A nanobody against a Hyphomicrobiales helix-turn-helix regulator

The most distinctive residue of this site was a helical glutamate, a negative charge in a surface that also offered isoleucine, methionine and valine side chains. It belonged to the target, a helix-turn-helix transcriptional regulator from Hyphomicrobiales, and the binder was a nanobody. All structures and binding effects here were computed rather than measured, and they may be mistaken.

Target sequence: MELEIAAGMFDALGNPTRLRILHHLANAGEQGMPVGALQAEIGIPNSTLSHHLAKLANVGLVSQERRATTLVCRIVGETLSTLSTYLANPRPKAG

Starting nanobody: EVQLVESGGGLVQPGGSLRLSCAASGRIAVILRMGWYRQAPGKGRELVAGIRTADGTTGYADSVKGRFTISRDNAKNTLYLQMNSLRPEDTAVYYCAFRGLISEGGYLPLRDYWGQGTLVTVSS

Computed backbone of the complex, before any changes:
Amino acid sequence: MELEIAAGMFDALGNPTRLRILHHLANAGEQGMPVGALQAEIGIPNSTLSHHLAKLANVGLVSQERRATTLVCRIVGETLSTLSTYLANPRPKAG
Amino acid sequence: EVQLVESGGGLVQPGGSLRLSCAASGRIAVILRMGWYRQAPGKGRELVAGIRTADGTTGYADSVKGRFTISRDNAKNTLYLQMNSLRPEDTAVYYCAFRGLISEGGYLPLRDYWGQGTLVTVSS
Repeated sequence: MELEIAAGMFDALGNPTRLRILHHLANAGEQGMPVGALQAEIGIPNSTLSHHLAKLANVGLVSQERRATTLVCRIVGETLSTLSTYLANPRPKAG
Repeated sequence: EVQLVESGGGLVQPGGSLRLSCAASGRIAVILRMGWYRQAPGKGRELVAGIRTADGTTGYADSVKGRFTISRDNAKNTLYLQMNSLRPEDTAVYYCAFRGLISEGGYLPLRDYWGQGTLVTVSS
């Protein structure tokens, strides 16, 4: 993983609200949770939640899928695992 | 553009061995998962073997455990499948697949990439 990509992911994670979002999505597991249920758990305006979700999605930490009238949000566990391995090995690898 | 090219397929006798290769051209910003799938005629595509790149965890379909080995050459960005003790039921088109994040104008969208397939025939 390249330095600038990792830095962008850490920047997206550096916010208490976005960390709370990730904790709820991690607890929801692979099925994820509807954005309406996530909004109810977090207790912030829909536009603010949408802004935070976009920041996470833009770096591949969250995915969003439309199922009819419902938007389902999921953590991308593989991205998080890759970032965790990067942090544990601070020396960048070639290539 | 990202392209996956498989090679190493062919005709082999039962009990024989083949090694499949998958070379990626282009750049995936973050490779998350790599795998081999197969599709026998008239059947659905099934996972054969996979690697998670974060920790190198491998997984295999029960039908190939102990006979097939998936591996990666990080330096060449190449995925391999060593197939030993081949059986007629292993006859299929084999596809490599990569899942990753690709860089698009400041975004990292999640993409799945597939190769064109390589035919493996196990017959007397």

Numbering runs sequentially along each chain, not by an antibody scheme. In the starting model, CDR1 met that glutamate, target E78, with a salt bridge from R33 and a contact from L32. In the same loop, R27 paired with target E2, and V30 lay against target M1 and I5. A54 in CDR2 touched target S81 and hydrogen-bonded through its backbone to target T85. In CDR3, L101 rested on target G60 and Y107 on target N58, while L108 contacted target I5 and V59 and made a backbone-to-backbone hydrogen bond with N58. Each variant introduced mutations into the baseline, meaning the best nanobody up to that point.

Variant 1. A54P+R99K scored below the baseline. A54 had sat against target S81 and bonded to T85, while R99 in CDR3 only grazed target E78. The variant could not be placed reliably on the target. Proline restricts the backbone and removes its amide hydrogen, and lysine keeps the charge with a smaller head group, so either could have disturbed the fit.

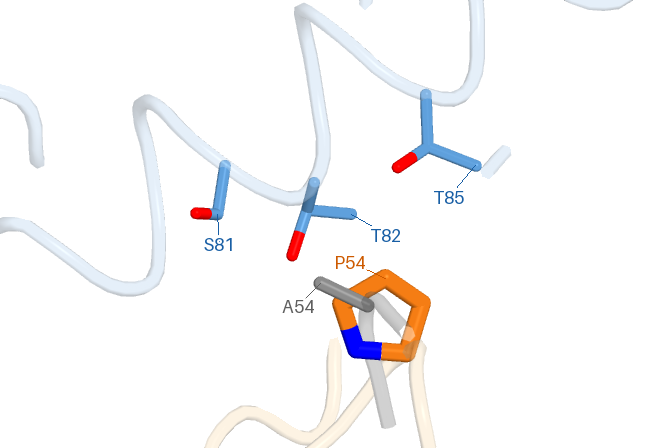
A54P beside target S81, T82 and T85, with the old side chain gray, the new one orange and target residues blue. Throughout, dashed lines are the polar contacts of just the one model drawn; the discussion ignores those that don't recur across predictions.

Variant 2. With Y107R+P109L, computed binding went up, and this became the baseline. R107 lay against target N58 as the tyrosine had, and neither residue at 109 made a lasting target contact. Binder L108 lost its contact with target I5. Nothing in these contacts explained the gain.

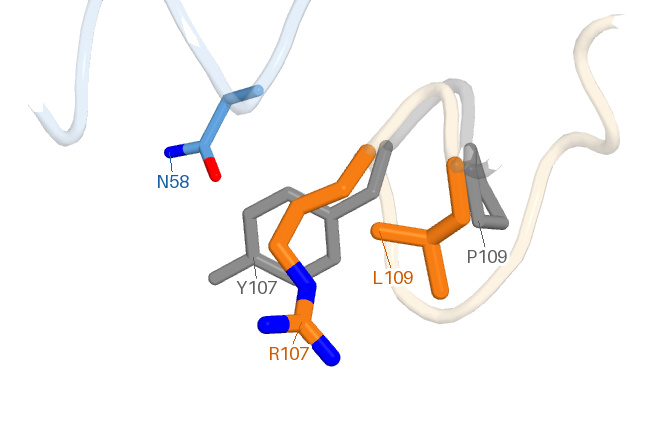
Y107R+P109L, shown with target N58.

Variant 3. L32Q+L110T underperformed badly in silico. L32 had lain against target E78 and T79, and L110 in CDR3 against target V76. Both became polar, and no trustworthy pose remained. Losing nonpolar cover on either patch was a plausible cause.

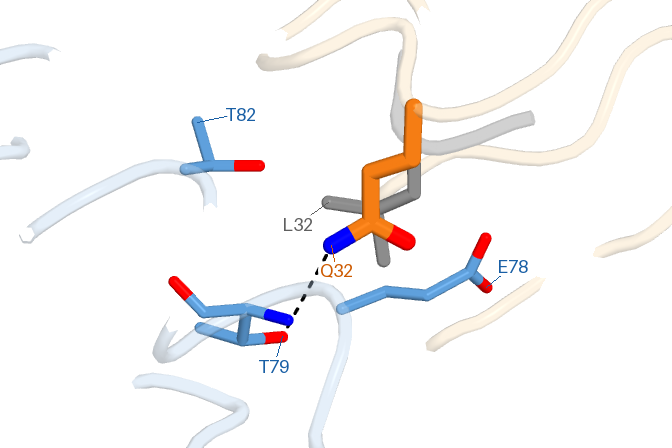
L32Q near target E78, T79 and T82.

Variant 4. R107N+L108S scored about level with the baseline and was not kept. N107 still touched target N58. S108 retained the contact with target V59 and the backbone bond to N58, and added a backbone bond to target G60. Elsewhere, binder L109 reached N58 while L101 left G60. Main-chain bonds need no particular side chain, which may be why so small a residue was tolerated.

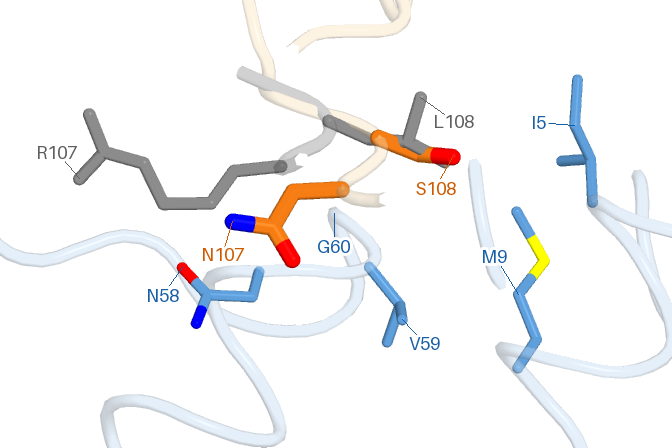
R107N+L108S with target I5, M9, N58, V59 and G60.

Variant 5. Computed binding went down with L32F+L108T. The leucines had contacted target E78 and T79 from position 32, and N58 and V59 from 108. The new arrangement was too uncertain to read. Phenylalanine might have crowded the helix, or the branched threonine might have strained the bonded backbone at 108.

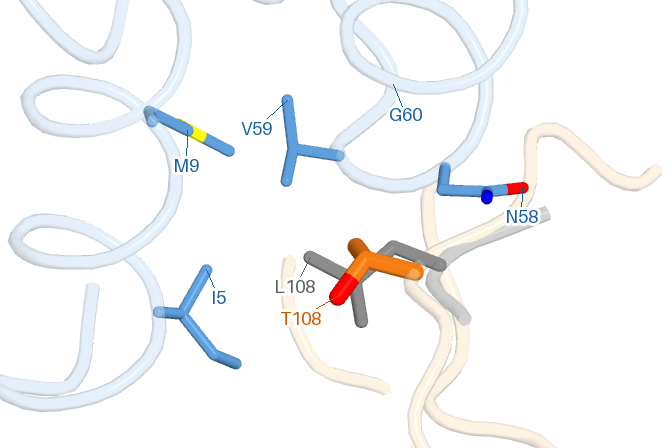
L108T among target I5, M9, N58, V59 and G60.

Variant 6. R27P+V30Y scored far below the baseline. R27 had formed a salt bridge with target E2, and V30 had fitted against target I5. The modelling settled on no clear complex. Proline removed the charge and could have reshaped CDR1, while tyrosine may have been too large for the valine's place.

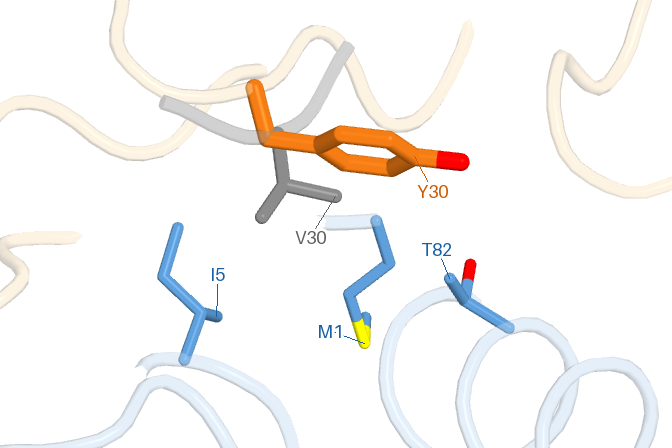
V30Y beside target M1, I5 and T82.

Variant 7. S103R+L110V outperformed the baseline in silico and replaced it. S103 in CDR3 had made no consistent contact, whereas R103 reached target E2 with a salt bridge and lay along I5. V110 kept the leucine's contact with target V76 and added S63. Binder L108 also regained I5 and formed a backbone bond with target G60. The longer reach at 103 and the more compact side chain at 110 may both have helped seat the loop.

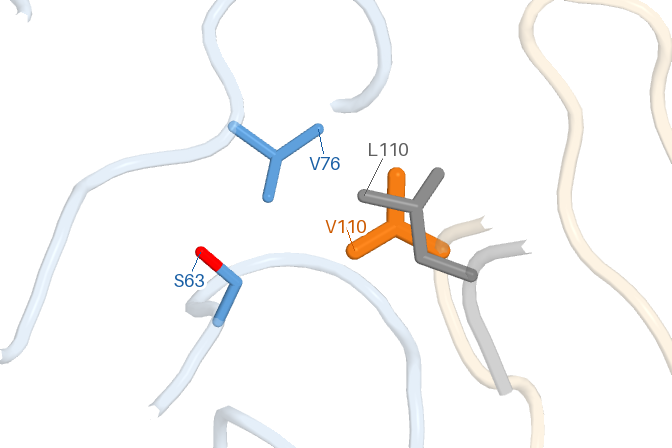
L110V next to target S63 and V76.

Variant 8. A54L+L108N sent computed binding sharply down. A54 had touched target S81, and L108 had covered target I5 and V59 while bonding to N58 and G60. No dependable pose emerged. Asparagine is a poor partner for nonpolar side chains, but serine had been tolerated at 108, so polarity alone was an incomplete explanation. The added bulk at 54 may have contributed.

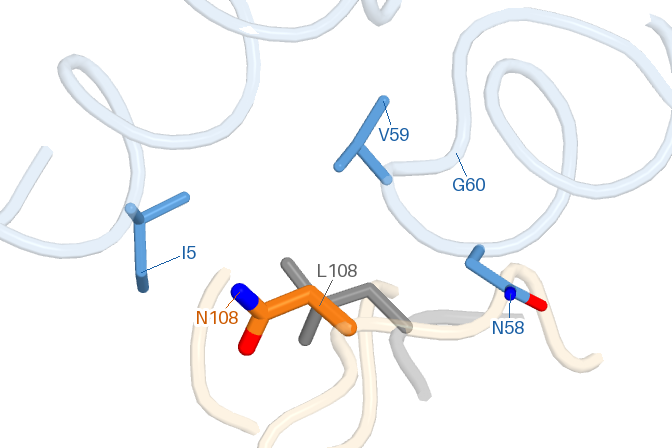
L108N with target I5, N58, V59 and G60.

Variant 9. L32K+R103M+L109S scored well below the baseline, by a large margin. L32 had contacted target E78, R103 had engaged target E2 and I5, and L109 had only brushed target A57. Lysine near E78 might seem attractive, but binder arginines already served that carboxylate, and methionine could not keep the bridge to E2. With the pose unresolved, these remained possible reasons only.

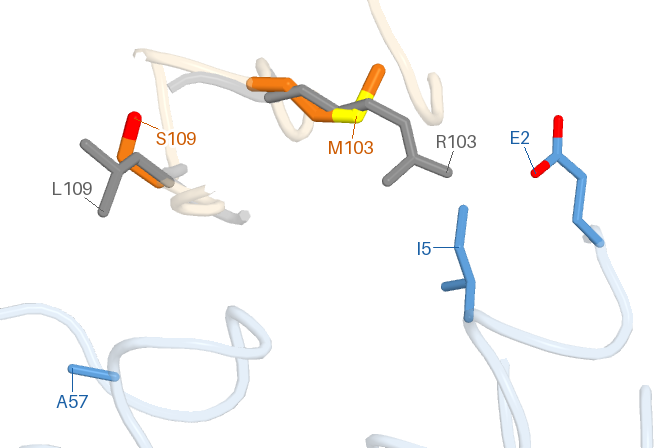
R103M+L109S laid onto the earlier design's pose, with target E2, I5 and A57.

Variant 10. V30F+L101D heavily underperformed in silico. V30 had rested on target I5 and L101 on target G60, and the variant found no convincing placement. Glycine has no side chain to compensate a charge, so an aspartate pressed against it would probably be costly to strip of water. The ring at 30 could also have been too big.

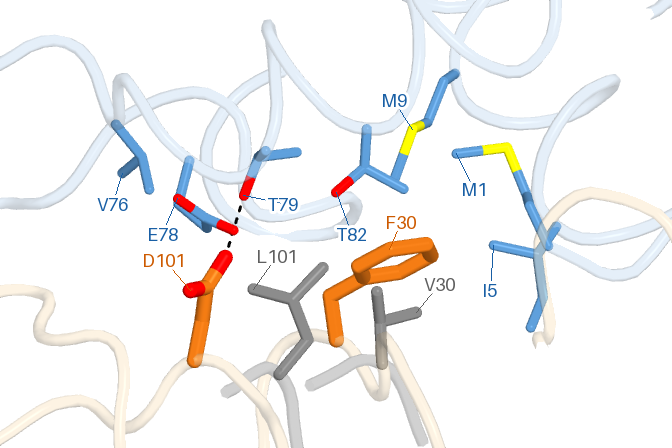
V30F+L101D with target residues including I5, M9, E78 and T79.

Variant 11. For L101E+L108Y+V110M, computed binding dropped a long way. The original CDR3 residues had covered target G60 from 101, I5 and V59 from 108, and S63 and V76 from 110. No new contacts could be assigned with confidence. An acid at 101 was again suspect, but two neighbouring side chains had grown at the same time.

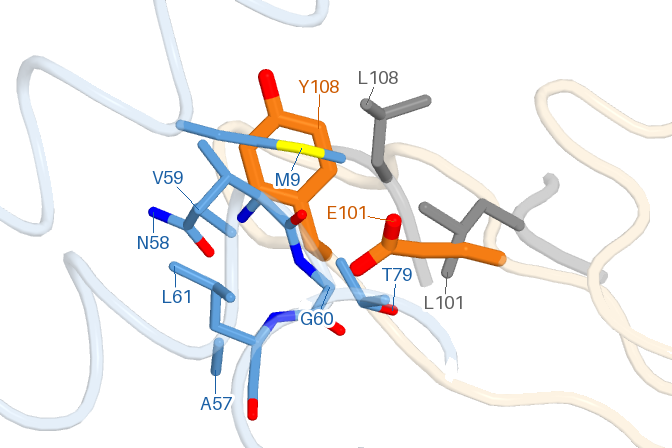
L101E+L108Y laid onto the earlier design's pose, with target M9, N58, V59, G60 and their neighbours.

Variant 12. R33H+L101I scored far below the baseline. R33 had paired with target E78 and L101 had lain on target G60, and the resulting pose was unreliable. Histidine is shorter than arginine and mostly neutral, so it would be unlikely to preserve the salt bridge. Isoleucine remained nonpolar, although its different branching may also have mattered.

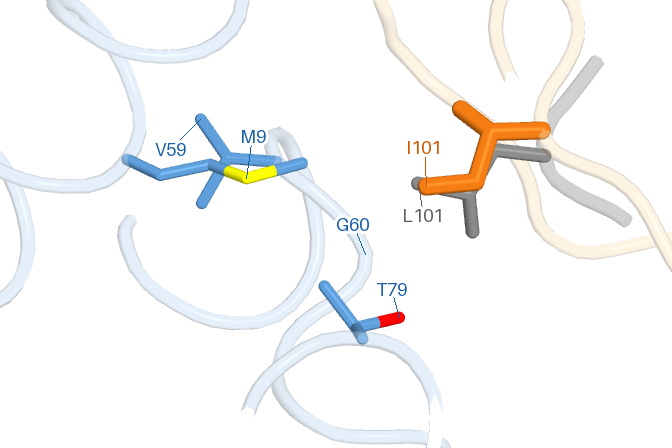
L101I near target M9, V59, G60 and T79.

Variant 13. R99G+L108F brought a large fall in computed binding. In the baseline, R99 formed a salt bridge with target E78, whereas glycine made no stable contact. F108 kept target I5 and the backbone bond to N58 but lost V59 and the bond to G60. Binder R103 also let go of target E2 and I5. Such scattered losses suggested that CDR3 had shifted, perhaps because glycine loosened its base.

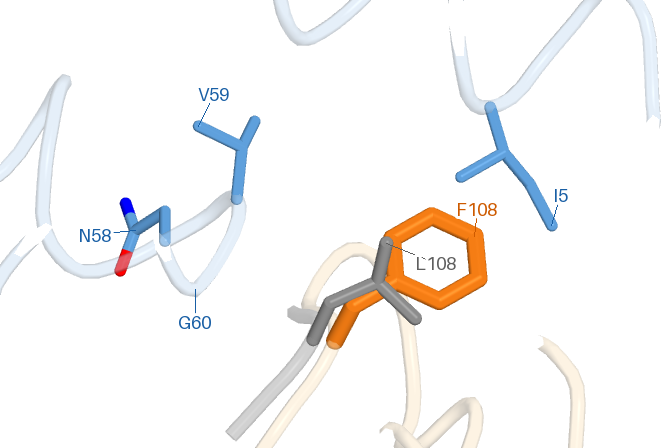
L108F with target I5, N58, V59 and G60.

Variant 14. R27M+L32G underperformed in silico by a wide margin. R27 no longer held a steady target contact in the baseline, while L32 still lay against target E78. The variant had no well-defined pose. Removing the leucine side chain was the more obvious suspect, though R27 could have had an indirect role.

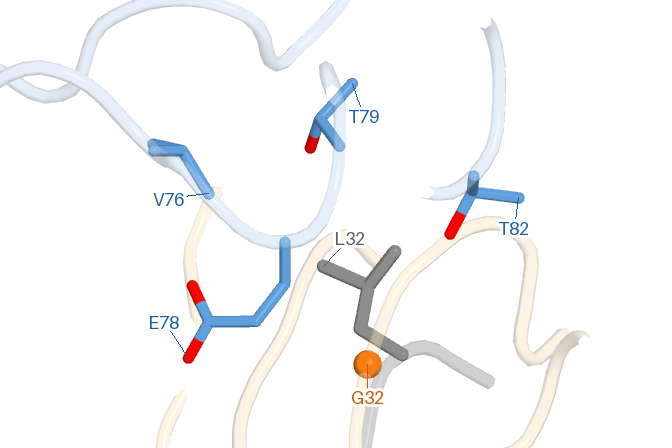
L32G laid onto the earlier design's pose, with target V76, E78, T79 and T82.

Variant 15. A54E+R107V+L108Y scored below the baseline. E54 extended the alanine's contact with target S81 to T82 and T85, and hydrogen-bonded to the backbone of T82. V107 stayed on target N58, and Y108 reproduced the leucine's contacts. However, binder L101 lost target G60, and R103 lost target E2 and I5. The wider CDR2 footprint apparently did not make up for the losses in CDR3.

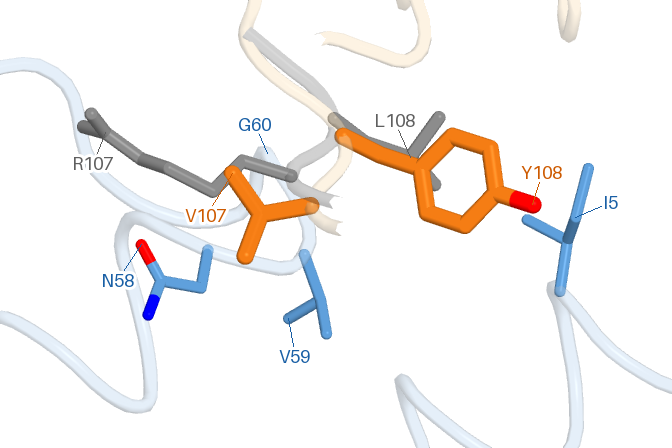
R107V+L108Y beside target I5, N58, V59 and G60.

Variant 16. Computed binding fell steeply with L101S+V110Q. L101 had covered target G60, and V110 had fitted against target S63 and V76. The complex could no longer be modelled with confidence. Both replacements were polar, which probably suited neither the bare glycine backbone nor the valine.

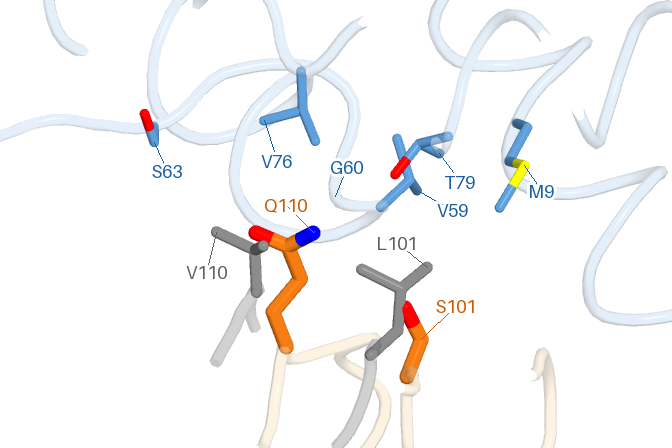
L101S+V110Q with target M9, V59, G60, S63, V76 and T79.

Variant 17. R103Y+L108Y+L109P scored above the baseline and was carried forward. Y103 gave up the salt bridge to target E2 and only skimmed I5, while P109 lightly touched target A57, N58 and G60. Y108 lost the backbone bond to G60 but kept the one to N58, along with the I5 and V59 contacts. It also reached target M9 and hydrogen-bonded to the backbone of I5. Tyrosine at 108 had appeared in two lower-scoring variants, so any benefit seemed to depend on its surroundings, possibly the restored proline next door.

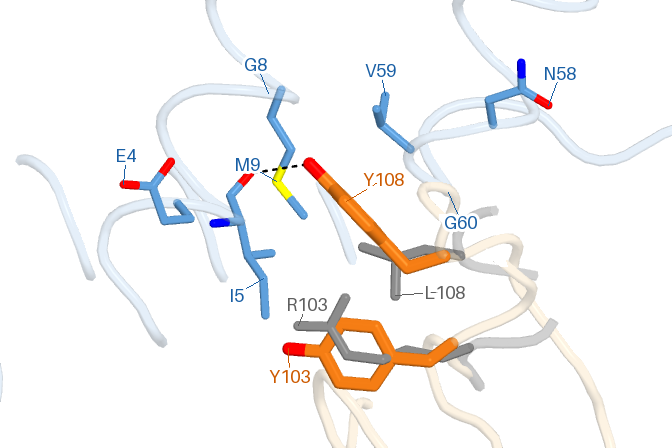
R103Y+L108Y with target residues including I5, G8, M9, N58 and V59.

Variant 18. Y108L+V110P underperformed the baseline in silico. L108 kept target I5, V59 and N58 and recovered the backbone bond to G60, but lost M9 and the hydrogen bond to I5. P110 held target V76 but not S63. This was consistent with both the tyrosine and the valine being useful, without separating their effects.

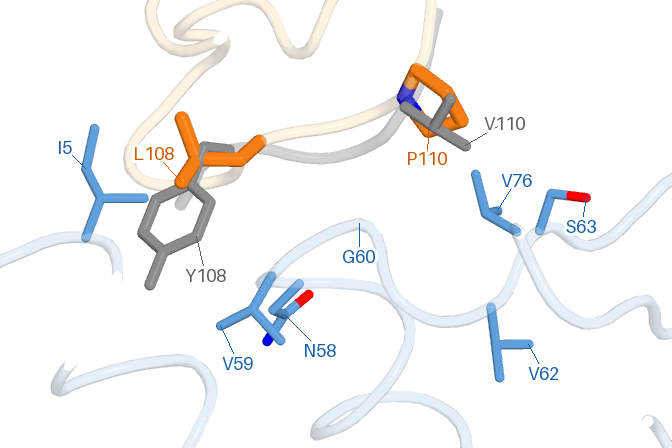
Y108L+V110P with target I5, N58, V59, G60, V62, S63 and V76.

The best design was therefore variant 17, which scored far above the starting nanobody, with a moderately confident predicted interface. Its net mutations were S103Y+Y107R+L108Y+L110V, since position 109 had returned to proline.

Best nanobody: EVQLVESGGGLVQPGGSLRLSCAASGRIAVILRMGWYRQAPGKGRELVAGIRTADGTTGYADSVKGRFTISRDNAKNTLYLQMNSLRPEDTAVYYCAFRGLIYEGGRYPVRDYWGQGTLVTVSS

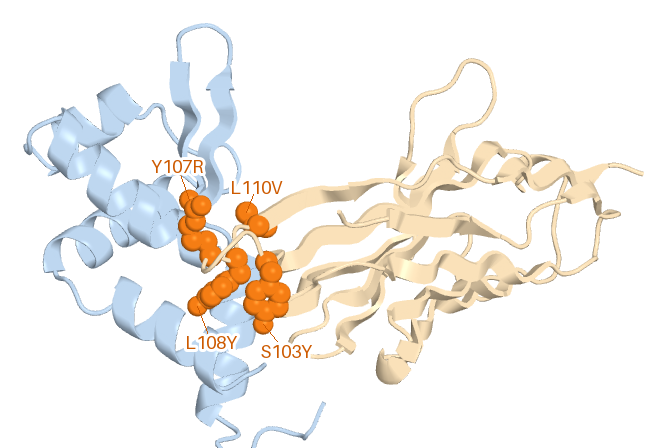
The whole final complex, with the target pale blue, the binder pale orange and the side chains that differ from the start as orange spheres.

Because mutations always came in groups, the preferences at single positions were inferences. The predictions favored a binder that met target E78 with arginines at 33 and 99 and a leucine at 32. They favored compact nonpolar residues elsewhere: A29 and V30 on target I5, A54 on S81, L101 on G60, and V110 on S63 and V76. At 108, they favored a main chain bonded to target N58 and, alongside Y103 and P109, a tyrosine that covered target I5, M9 and V59 and hydrogen-bonded to the I5 backbone. Position 107 carried arginine, although every side chain tried there reached N58, and a salt bridge to target E2 was dispensable.

The predictions went against variants that replaced R33, R99, L32 or L101, put an aromatic ring at 30, enlarged A54, or made 110 polar. Even a larger contact patch at one position went unrewarded when CDR3 lost its hold elsewhere.